Side-chain substitutions in a minibinder against CdiI

The target is a bacterial CdiI immunity protein domain-containing protein, with this sequence: MAEKSEKSDYQDLLEELDAYLSWPEGSPAVYNYYESYIALETRDELSKYRLTDELIELDKQIIRGLKKYTAEVNRKYVDDDPLEKWWWHLDKIQNGTYPPELLPDYLQVEYFKLHPHLKRP

Our starting minibinder has this sequence: HEEYQRVRAQIIEALKEYRAKMIAVMELAKENPDYRYLIGYDFDDLVAVVDEIEHPEIKALIEELKAIQDELEVLMAKFIPLYKAEQQ

Here is the predicted structure of the unmutated complex.
């Protein structure tokens, strides 16, 4: 029961996040900007679980799609959230001021693609 | 916290309705040559032209979208403090 419930909750959260990150091609206009907030709150819940290949790919999609999340992430709570929760600091990732050492290794690659002049210390 | 979960569920339902109605607007725009210029319009764009739209179904959908957006603003104002309390 507990293991099935936990695995089911994880899959439900992954499906929820994937749905928010997946858009019909050519239809960004149907996107409500509050979907970004819920997507990142869902990512926050997923931080309670082990990292999987599936979640790694969704994390990369978040970084690749920074434009649509930036204004929503630059909300009042950004200063209150720990920097280790990178998904609440996408404005800093977008402008290159986020400390790269706080990103998981697989996201550091994406981050350095966005900011080619940054170098790993 | 039950109120956090309740408000979150209300937001998700409103977002699903919003998306469905936006898609319905785009589908009607595709079917009606006089309204194909609406394809790709976001919420602000649609609201800006709604008074010029004579198609009753498209007009009604945009008015419903305005109501959903108003509901979302209220729900988000309630949600953010609840989320912050859950982090503690």
């Amino acid at each position: 029961m507990a293991e099935k419930s936990e695995k089911s909750d994880y899959q439900d959260l992954l499906e929820e996040l994937d749905a928010y990150l997946s858009w019909p091609e050519g239809s960004p206009a149907v996107y409500n900007y509050y979907e970004s907030y819920i997507a990142l709150e869902t990512r926050d819940e997923l931080s309670k679980y082990r990292l999987t290949d599936e979640l790694i790919e969704l994390d990369k999609q978040i970084i690749r799609g920074l434009k649509k999340y930036t204004a929503e992430v630059n909300r009042k709570y950004v200063d209150d959230d720990p920097l280790e929760k990178w998904w609440w600091h996408l404005d800093k990732i977008q402008n290159g001021t986020y400390p790269p050492e706080l990103l998981p290794d697989y996201l550091q690659v994406e981050y350095f693609k966005l900011h080619p002049h940054l170098k790993r210390p | 916290h039950e109120e956090y979960q309740r408000v979150r569920a209300q937001i998700i339902e409103a977002l699903k309705e919003y998306r469905a109605k936006m898609i319905a607007v785009m589908e009607l725009a595709k079917e009606n040559p006089d309204y194909r210029y609406l394809i790709g319009y976001d919420f602000d764009d649609l609201v800006a032209v709604v008074d010029e739209i004579e198609h009753p179904e498209i007009k009604a959908l945009i008015e419903e979208l305005k109501a959903i957006q108003d509901e979302l603003e209220v729900l988000m104002a309630k949600f953010i403090p609840l989320y912050k309390a859950e982090q503690q």

Every structure and outcome here is a prediction, with no affinity measurement behind it.

1. We begin by changing binder leucine 15 to asparagine, isoleucine 23 to leucine and tyrosine 83 to arginine. The mutant ranks higher and becomes the parent sequence. Like the tyrosine, Arg83 lies against target Glu41 and Trp88, but it trades a hydrogen bond to Asp44 for one to Tyr37, packs against that ring and forms a salt bridge with Asp81. A long, positive side chain plausibly suits this mix of aromatics and acids. Asn15 still touches target Tyr34 and Glu35, while position 23 only grazes Val30 before and after. The three substitutions share the credit.

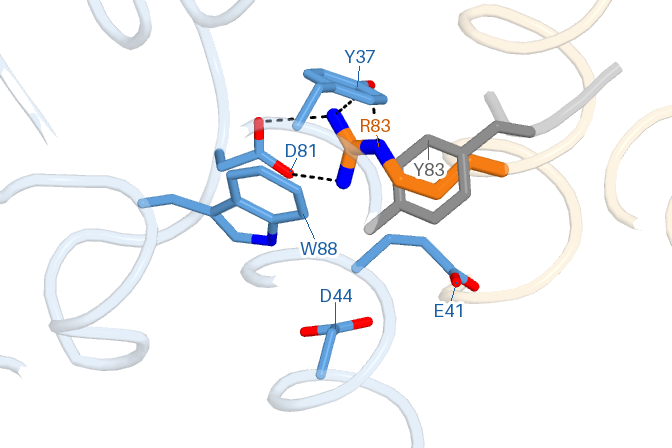
Tyrosine 83 to arginine, with the old side chain gray, the new one orange, and target Tyr37, Glu41, Asp44, Asp81 and Trp88 blue. Dashes in these pictures mark polar contacts in a single prediction; some don't hold up in repeat predictions, and the text doesn't count them.

2. Next, glutamine 69 goes to alanine and arginine 83 to leucine. The predicted loss is large, and the binder can no longer be placed reliably on the target. In the parent sequence, Gln69 hydrogen-bonds to target Tyr34 and Arg83 pairs with Asp81. Neither replacement can make such polar contacts, so either could be responsible.

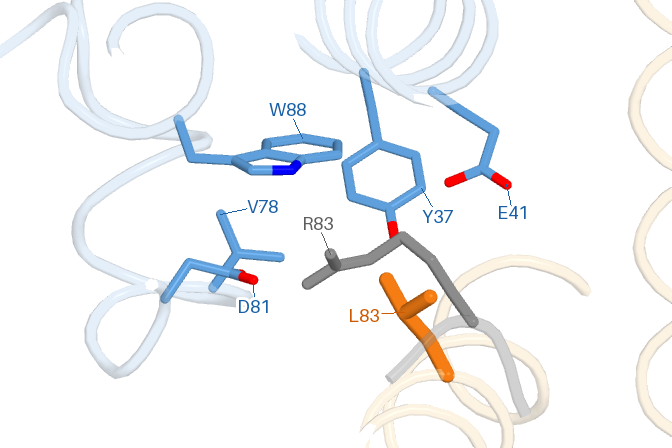
Arginine 83 to leucine, beside target Tyr37, Glu41, Val78, Asp81 and Trp88.

3. Changing glutamine 87 to arginine is strongly disfavored by the calculation. The glutamine hydrogen-bonds to target Asp44; the arginine forms salt bridges with Asp44 and Glu41 but sits near the positive Lys85. Binder Arg83 also pairs with Glu41, while binder Arg8 loses that partner and Lys84 loses target Asp79. The new charge may disrupt more than it adds.

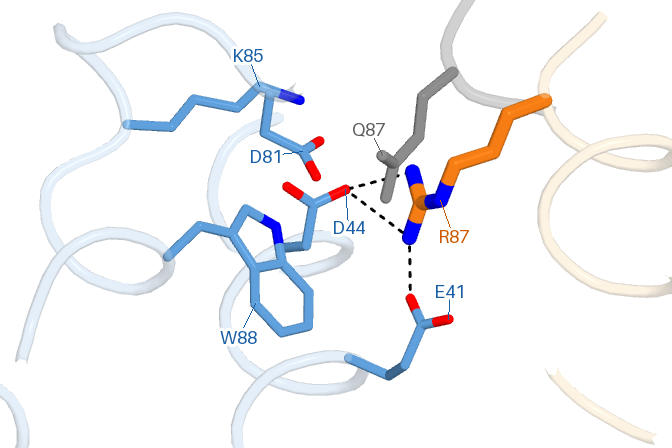
Glutamine 87 to arginine, among target Glu41, Asp44, Asp81, Lys85 and Trp88.

4. With leucine 23 to arginine, phenylalanine 79 to tyrosine and arginine 83 to glutamine, the mutant ranks far lower and has no dependable docked structure. Leu23 is marginal in the parent sequence, but Phe79 nestles against target Tyr37, Ile38 and Glu41, where an added hydroxyl might fit poorly. Glutamine also lacks the charge Arg83 offers target Asp81. We cannot separate these effects.

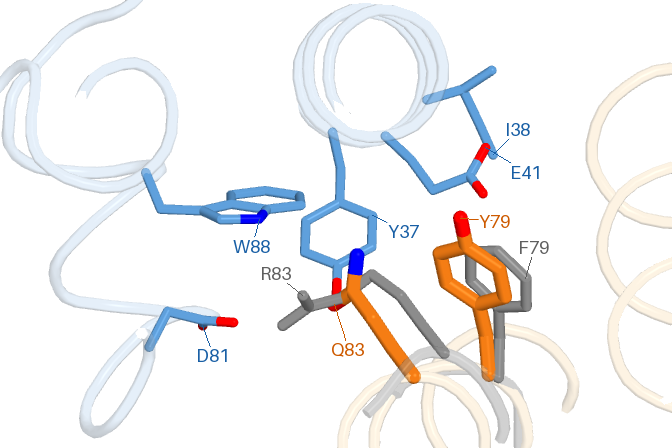
Arginine 83 to glutamine and phenylalanine 79 to tyrosine, overlaid on the parent sequence's pose with target Tyr37, Ile38, Glu41, Asp81 and Trp88.

5. Now we take glutamate 73 to valine, arginine 83 to asparagine and glutamine 87 to asparagine. Predicted affinity falls sharply, and the binder's placement is again uncertain. The original residues hydrogen-bond to target Tyr34, Tyr37 and Asp44, respectively. Valine has no polar group, and the shorter asparagines may not reach across.

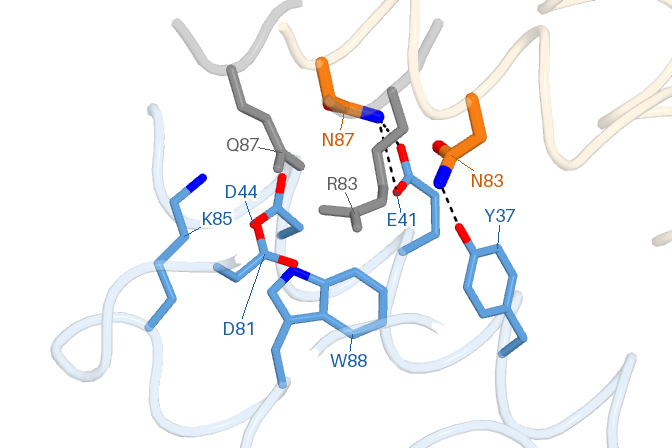
Arginine 83 and glutamine 87 each to asparagine, with target Tyr37, Glu41, Asp44, Asp81, Lys85 and Trp88.

6. Methionine 76 to isoleucine gives a predicted loss. Met76, on the binder's third helix, packs against target Tyr34, Tyr37 and Tyr77; isoleucine keeps the first two and misses Tyr77. Hydrophobicity alone seems insufficient here, and a long, flexible chain probably follows these rings better than a short, branched one.

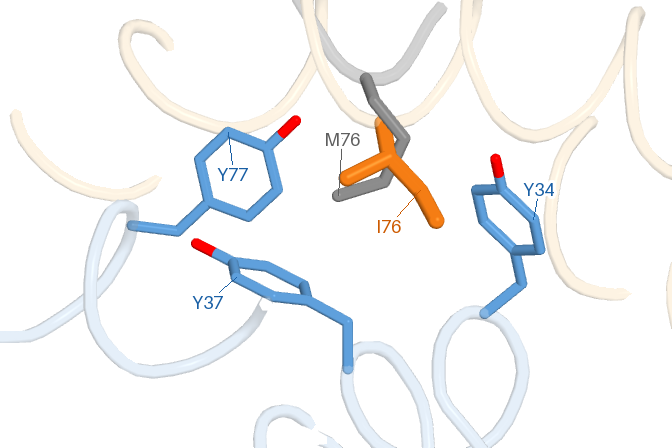
Methionine 76 to isoleucine, facing target Tyr34, Tyr37 and Tyr77.

7. This mutant combines arginine 83 to leucine, lysine 84 to glutamate and glutamine 87 to arginine. It ranks far lower, with no trustworthy binding arrangement. Leucine cannot pair with target Asp81, and glutamate reverses the charge that Lys84 presents to Asp79 and Asp80. Arg87 is already costly alone, so we cannot tell how much the others contribute.

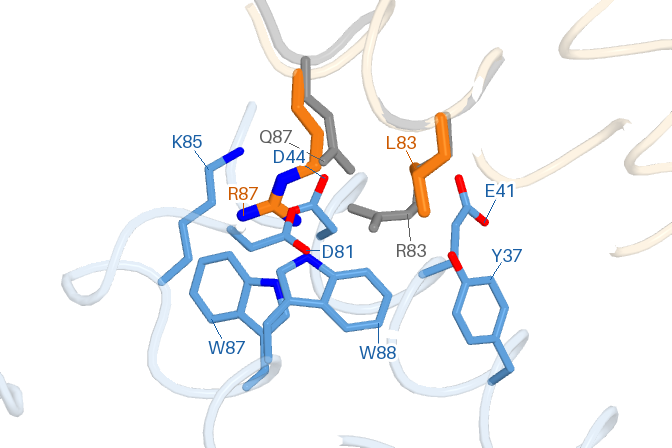
Arginine 83 to leucine and glutamine 87 to arginine, superimposed on the parent sequence's pose near target Tyr37, Glu41, Asp44, Asp81, Lys85, Trp87 and Trp88.

8. Here binder isoleucine 12 goes to asparagine, aspartate 42 to histidine and lysine 84 to threonine. The calculation strongly disfavors the combination. Position 12 exchanges packing on target Ile38 for hydrogen bonds to Glu16 and Tyr20. Loop position 42, which only brushed target Ala29, now meets Tyr31 and Tyr69. Thr84 has no lasting contact, and binder Arg8 again cedes target Glu41 to Arg83. The new contacts apparently cannot repay the lost packing and charge pairs.

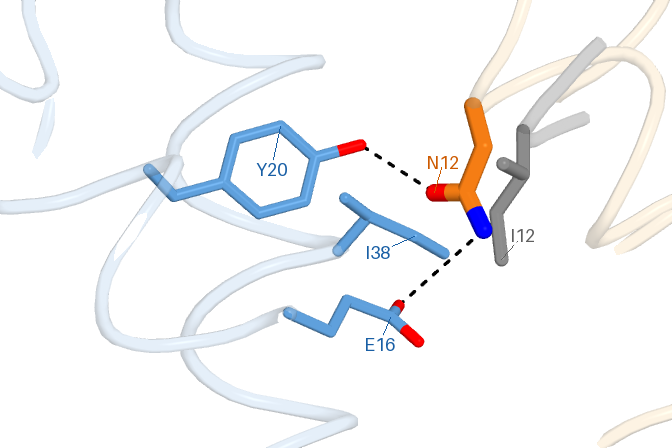
Isoleucine 12 to asparagine, near target Glu16, Tyr20 and Ile38.

9. We change arginine 19 to asparagine, lysine 84 to glutamate and glutamine 87 to arginine, and predicted affinity falls. Position 19 gives up target Trp23 and a salt bridge with Glu35 for a contact with Ala29. Glu84 leaves target Asp79 and Asp80, as like charges would suggest. Arg87 pairs with target Asp44 and Asp81, still near Lys85, and binder Arg8 shifts from target Glu41 to Glu45. The contacts do not explain why this loss is milder than with Arg87 alone.

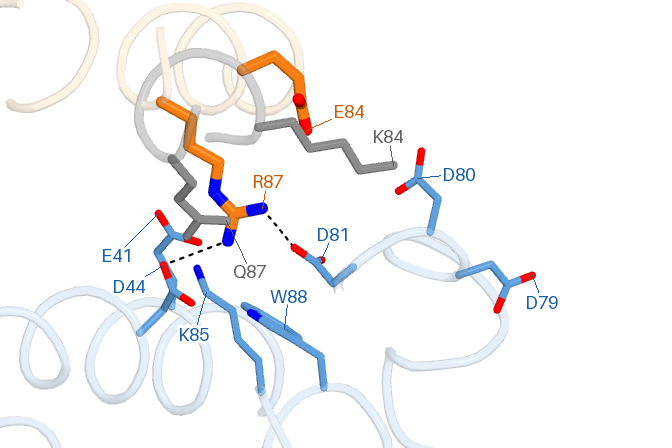
Glutamine 87 to arginine and lysine 84 to glutamate, with target Glu41, Asp44, Asp79, Asp80, Asp81, Lys85 and Trp88.

10. On its own, lysine 84 to histidine ranks lower. The salt bridges to target Asp79 and Asp80 disappear, and the histidine, shorter and mostly neutral, finds no stable partner. Together with the threonine and glutamate mutants, this suggests that the target's acidic loop needs a positive charge with reach.

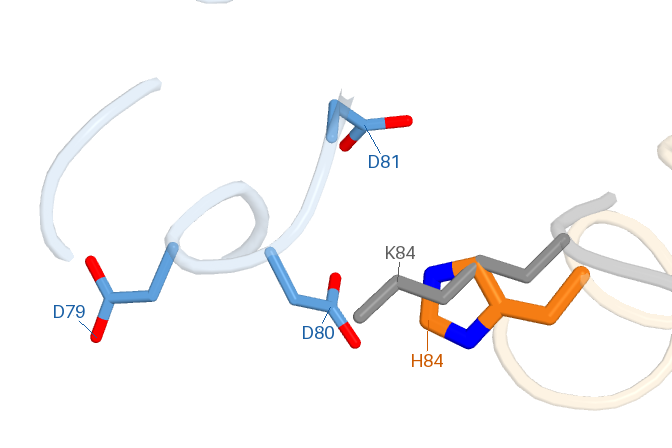
Lysine 84 to histidine, opposite target Asp79, Asp80 and Asp81.

11. On the first helix, tyrosine 4 to lysine brings a predicted gain, and this mutant becomes the parent sequence. The tyrosine hydrogen-bonds to target Glu41 and Glu45; lysine forms salt bridges with both. Charge complementarity is the likely reason, and binder Arg8 also gains packing on target Ile38. The gain comes even though binder Glu86 now lies near the like-charged target Glu45.

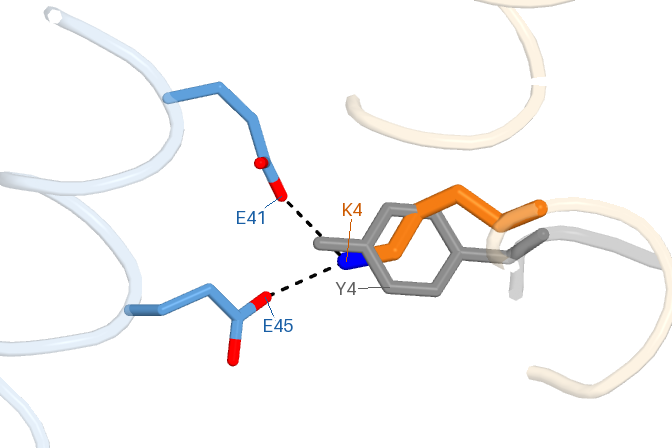
Tyrosine 4 to lysine, beside target Glu41 and Glu45.

12. Valine 25 to leucine leaves predicted affinity essentially unchanged, so we keep the parent sequence. Neither side chain stays in contact with the target, which probably explains the indifference. A hydrogen bond from binder Glu73 to target Tyr77 disappears without evident cost.

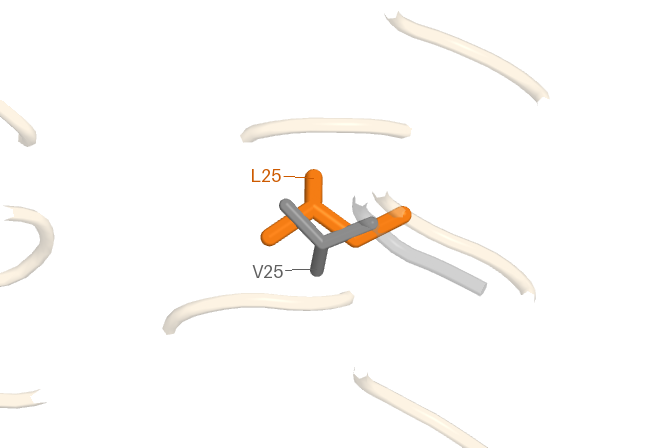
Valine 25 to leucine, with no target residue near enough to draw.

13. We pair binder methionine 22 to lysine with aspartate 45 to glutamate. The calculation favors this mutant, making it the parent sequence. Lys22 rests on target Pro28 as the methionine did, and position 45, on the second helix, makes no sustained contact with either side chain. Elsewhere, binder Asn15 moves its hydrogen bond from target Asn32 to the Tyr34 backbone, and Met76 gains target Tyr33, while binder Tyr18 and Asp42 lose contacts. A subtle reseating may help, but the substituted residues' own contacts do not account for the gain.

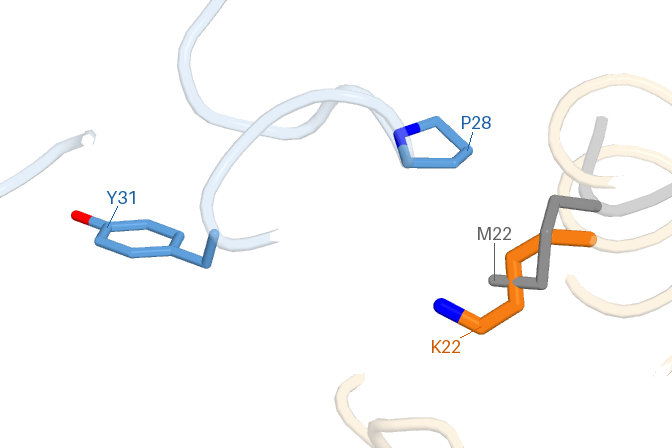
Methionine 22 to lysine, near target Pro28 and Tyr31.

14. With isoleucine 11 to asparagine and glutamate 73 to aspartate, we see a large predicted loss. Asn11 still touches target Ile38, but sets a polar amide against a hydrophobic side chain. Asp73 keeps the hydrogen bond to target Tyr34 without the packing. Binder Asn15 also loses Tyr34, and Lys22 moves from target Pro28 to the Ala29 backbone. Either substitution could be loosening the fit.

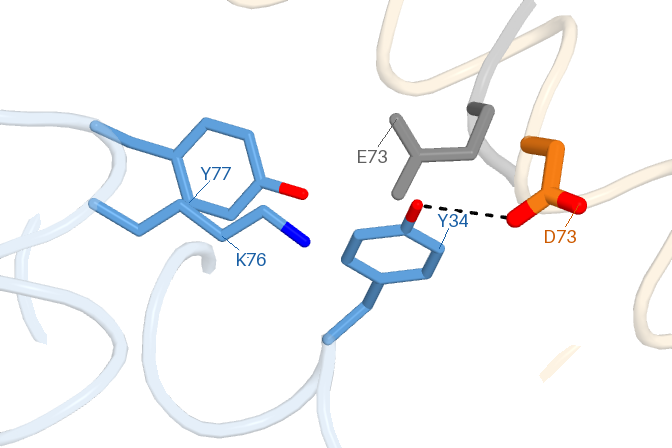
Glutamate 73 to aspartate, with target Tyr34, Lys76 and Tyr77.

15. Then come glutamate 73 to arginine and isoleucine 80 to valine, and the mutant ranks much lower. Arg73 hardly reaches target Tyr34, losing the glutamate's hydrogen bond and packing, and binder Asn15 lets go of that tyrosine too. Val80, though smaller, still meets target Tyr37 and Tyr77. The weakened hold on Tyr34 is the more visible suspect, but neither substitution is tested alone.

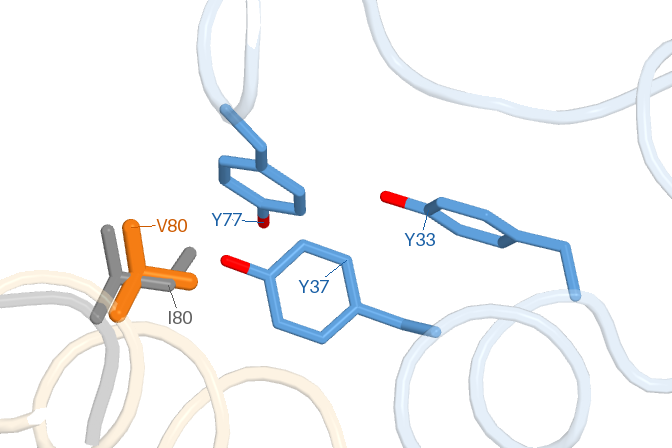
Isoleucine 80 to valine, against target Tyr33, Tyr37 and Tyr77.

16. We change leucine 72 to arginine, glutamate 73 to arginine and isoleucine 80 to glutamine. Predicted affinity falls steeply. Position 72 swaps packing on target Tyr34 for a salt bridge with Glu35, Arg73 only skims Tyr34, and binder Asn15 again loses it. Gln80 retains target Tyr37 and Tyr77 and adds a hydrogen bond to the Tyr77 backbone. Extra polar contacts seem a poor exchange for enclosing Tyr34.

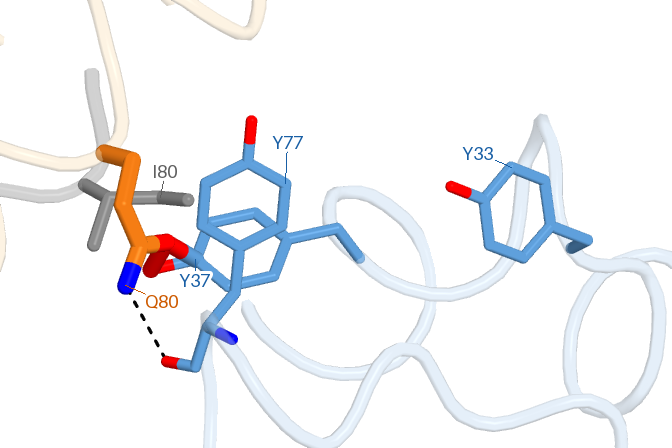
Isoleucine 80 to glutamine, alongside target Tyr33, Tyr37 and Tyr77.

Mutant 13 is the best design overall, ranking far above the start with a confidently modelled interface. It carries Lys4, Asn15, Lys22, Leu23, Glu45 and Arg83, in this sequence: HEEKQRVRAQIIEANKEYRAKKLAVMELAKENPDYRYLIGYDFDELVAVVDEIEHPEIKALIEELKAIQDELEVLMAKFIPLRKAEQQ

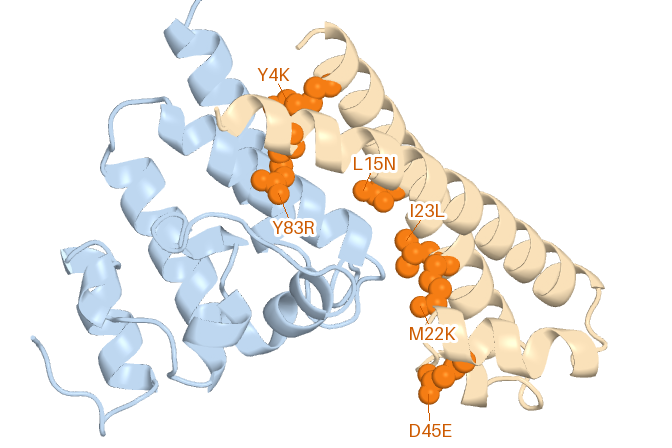
The final complex, with the target pale blue, the binder pale orange and the side chains that differ from the start as orange spheres.

So what does this target want? The predictions favor a hydrophobic center on the binder's first and third helices. Ile11, Ile12 and Phe79 cover target Ile38, while Leu72, the flexible Met76, Phe79 and Ile80 meet the tyrosines at target positions 33, 34, 37 and 77. Target Tyr34 appears especially important, with binder Glu73 hydrogen-bonding to it and Asn15 to its backbone.

Around that center, the predictions favor long, positive side chains facing the target's acids: Lys4 toward Glu41 and Glu45, Arg8 toward Glu16 and Glu41, Arg19 toward Glu35, Arg83 toward Asp81 and Lys84 toward Asp80. They disfavor isoleucine at 76, removing the charge at 84, and arginine at 87, where neutral glutamine serves better beside target Lys85. With less certainty, because the substitutions come in groups, they also argue against polar residues at 11 and 12, shorter neutral ones at 83, and any exchange at 72 or 73 that weakens contact with target Tyr34.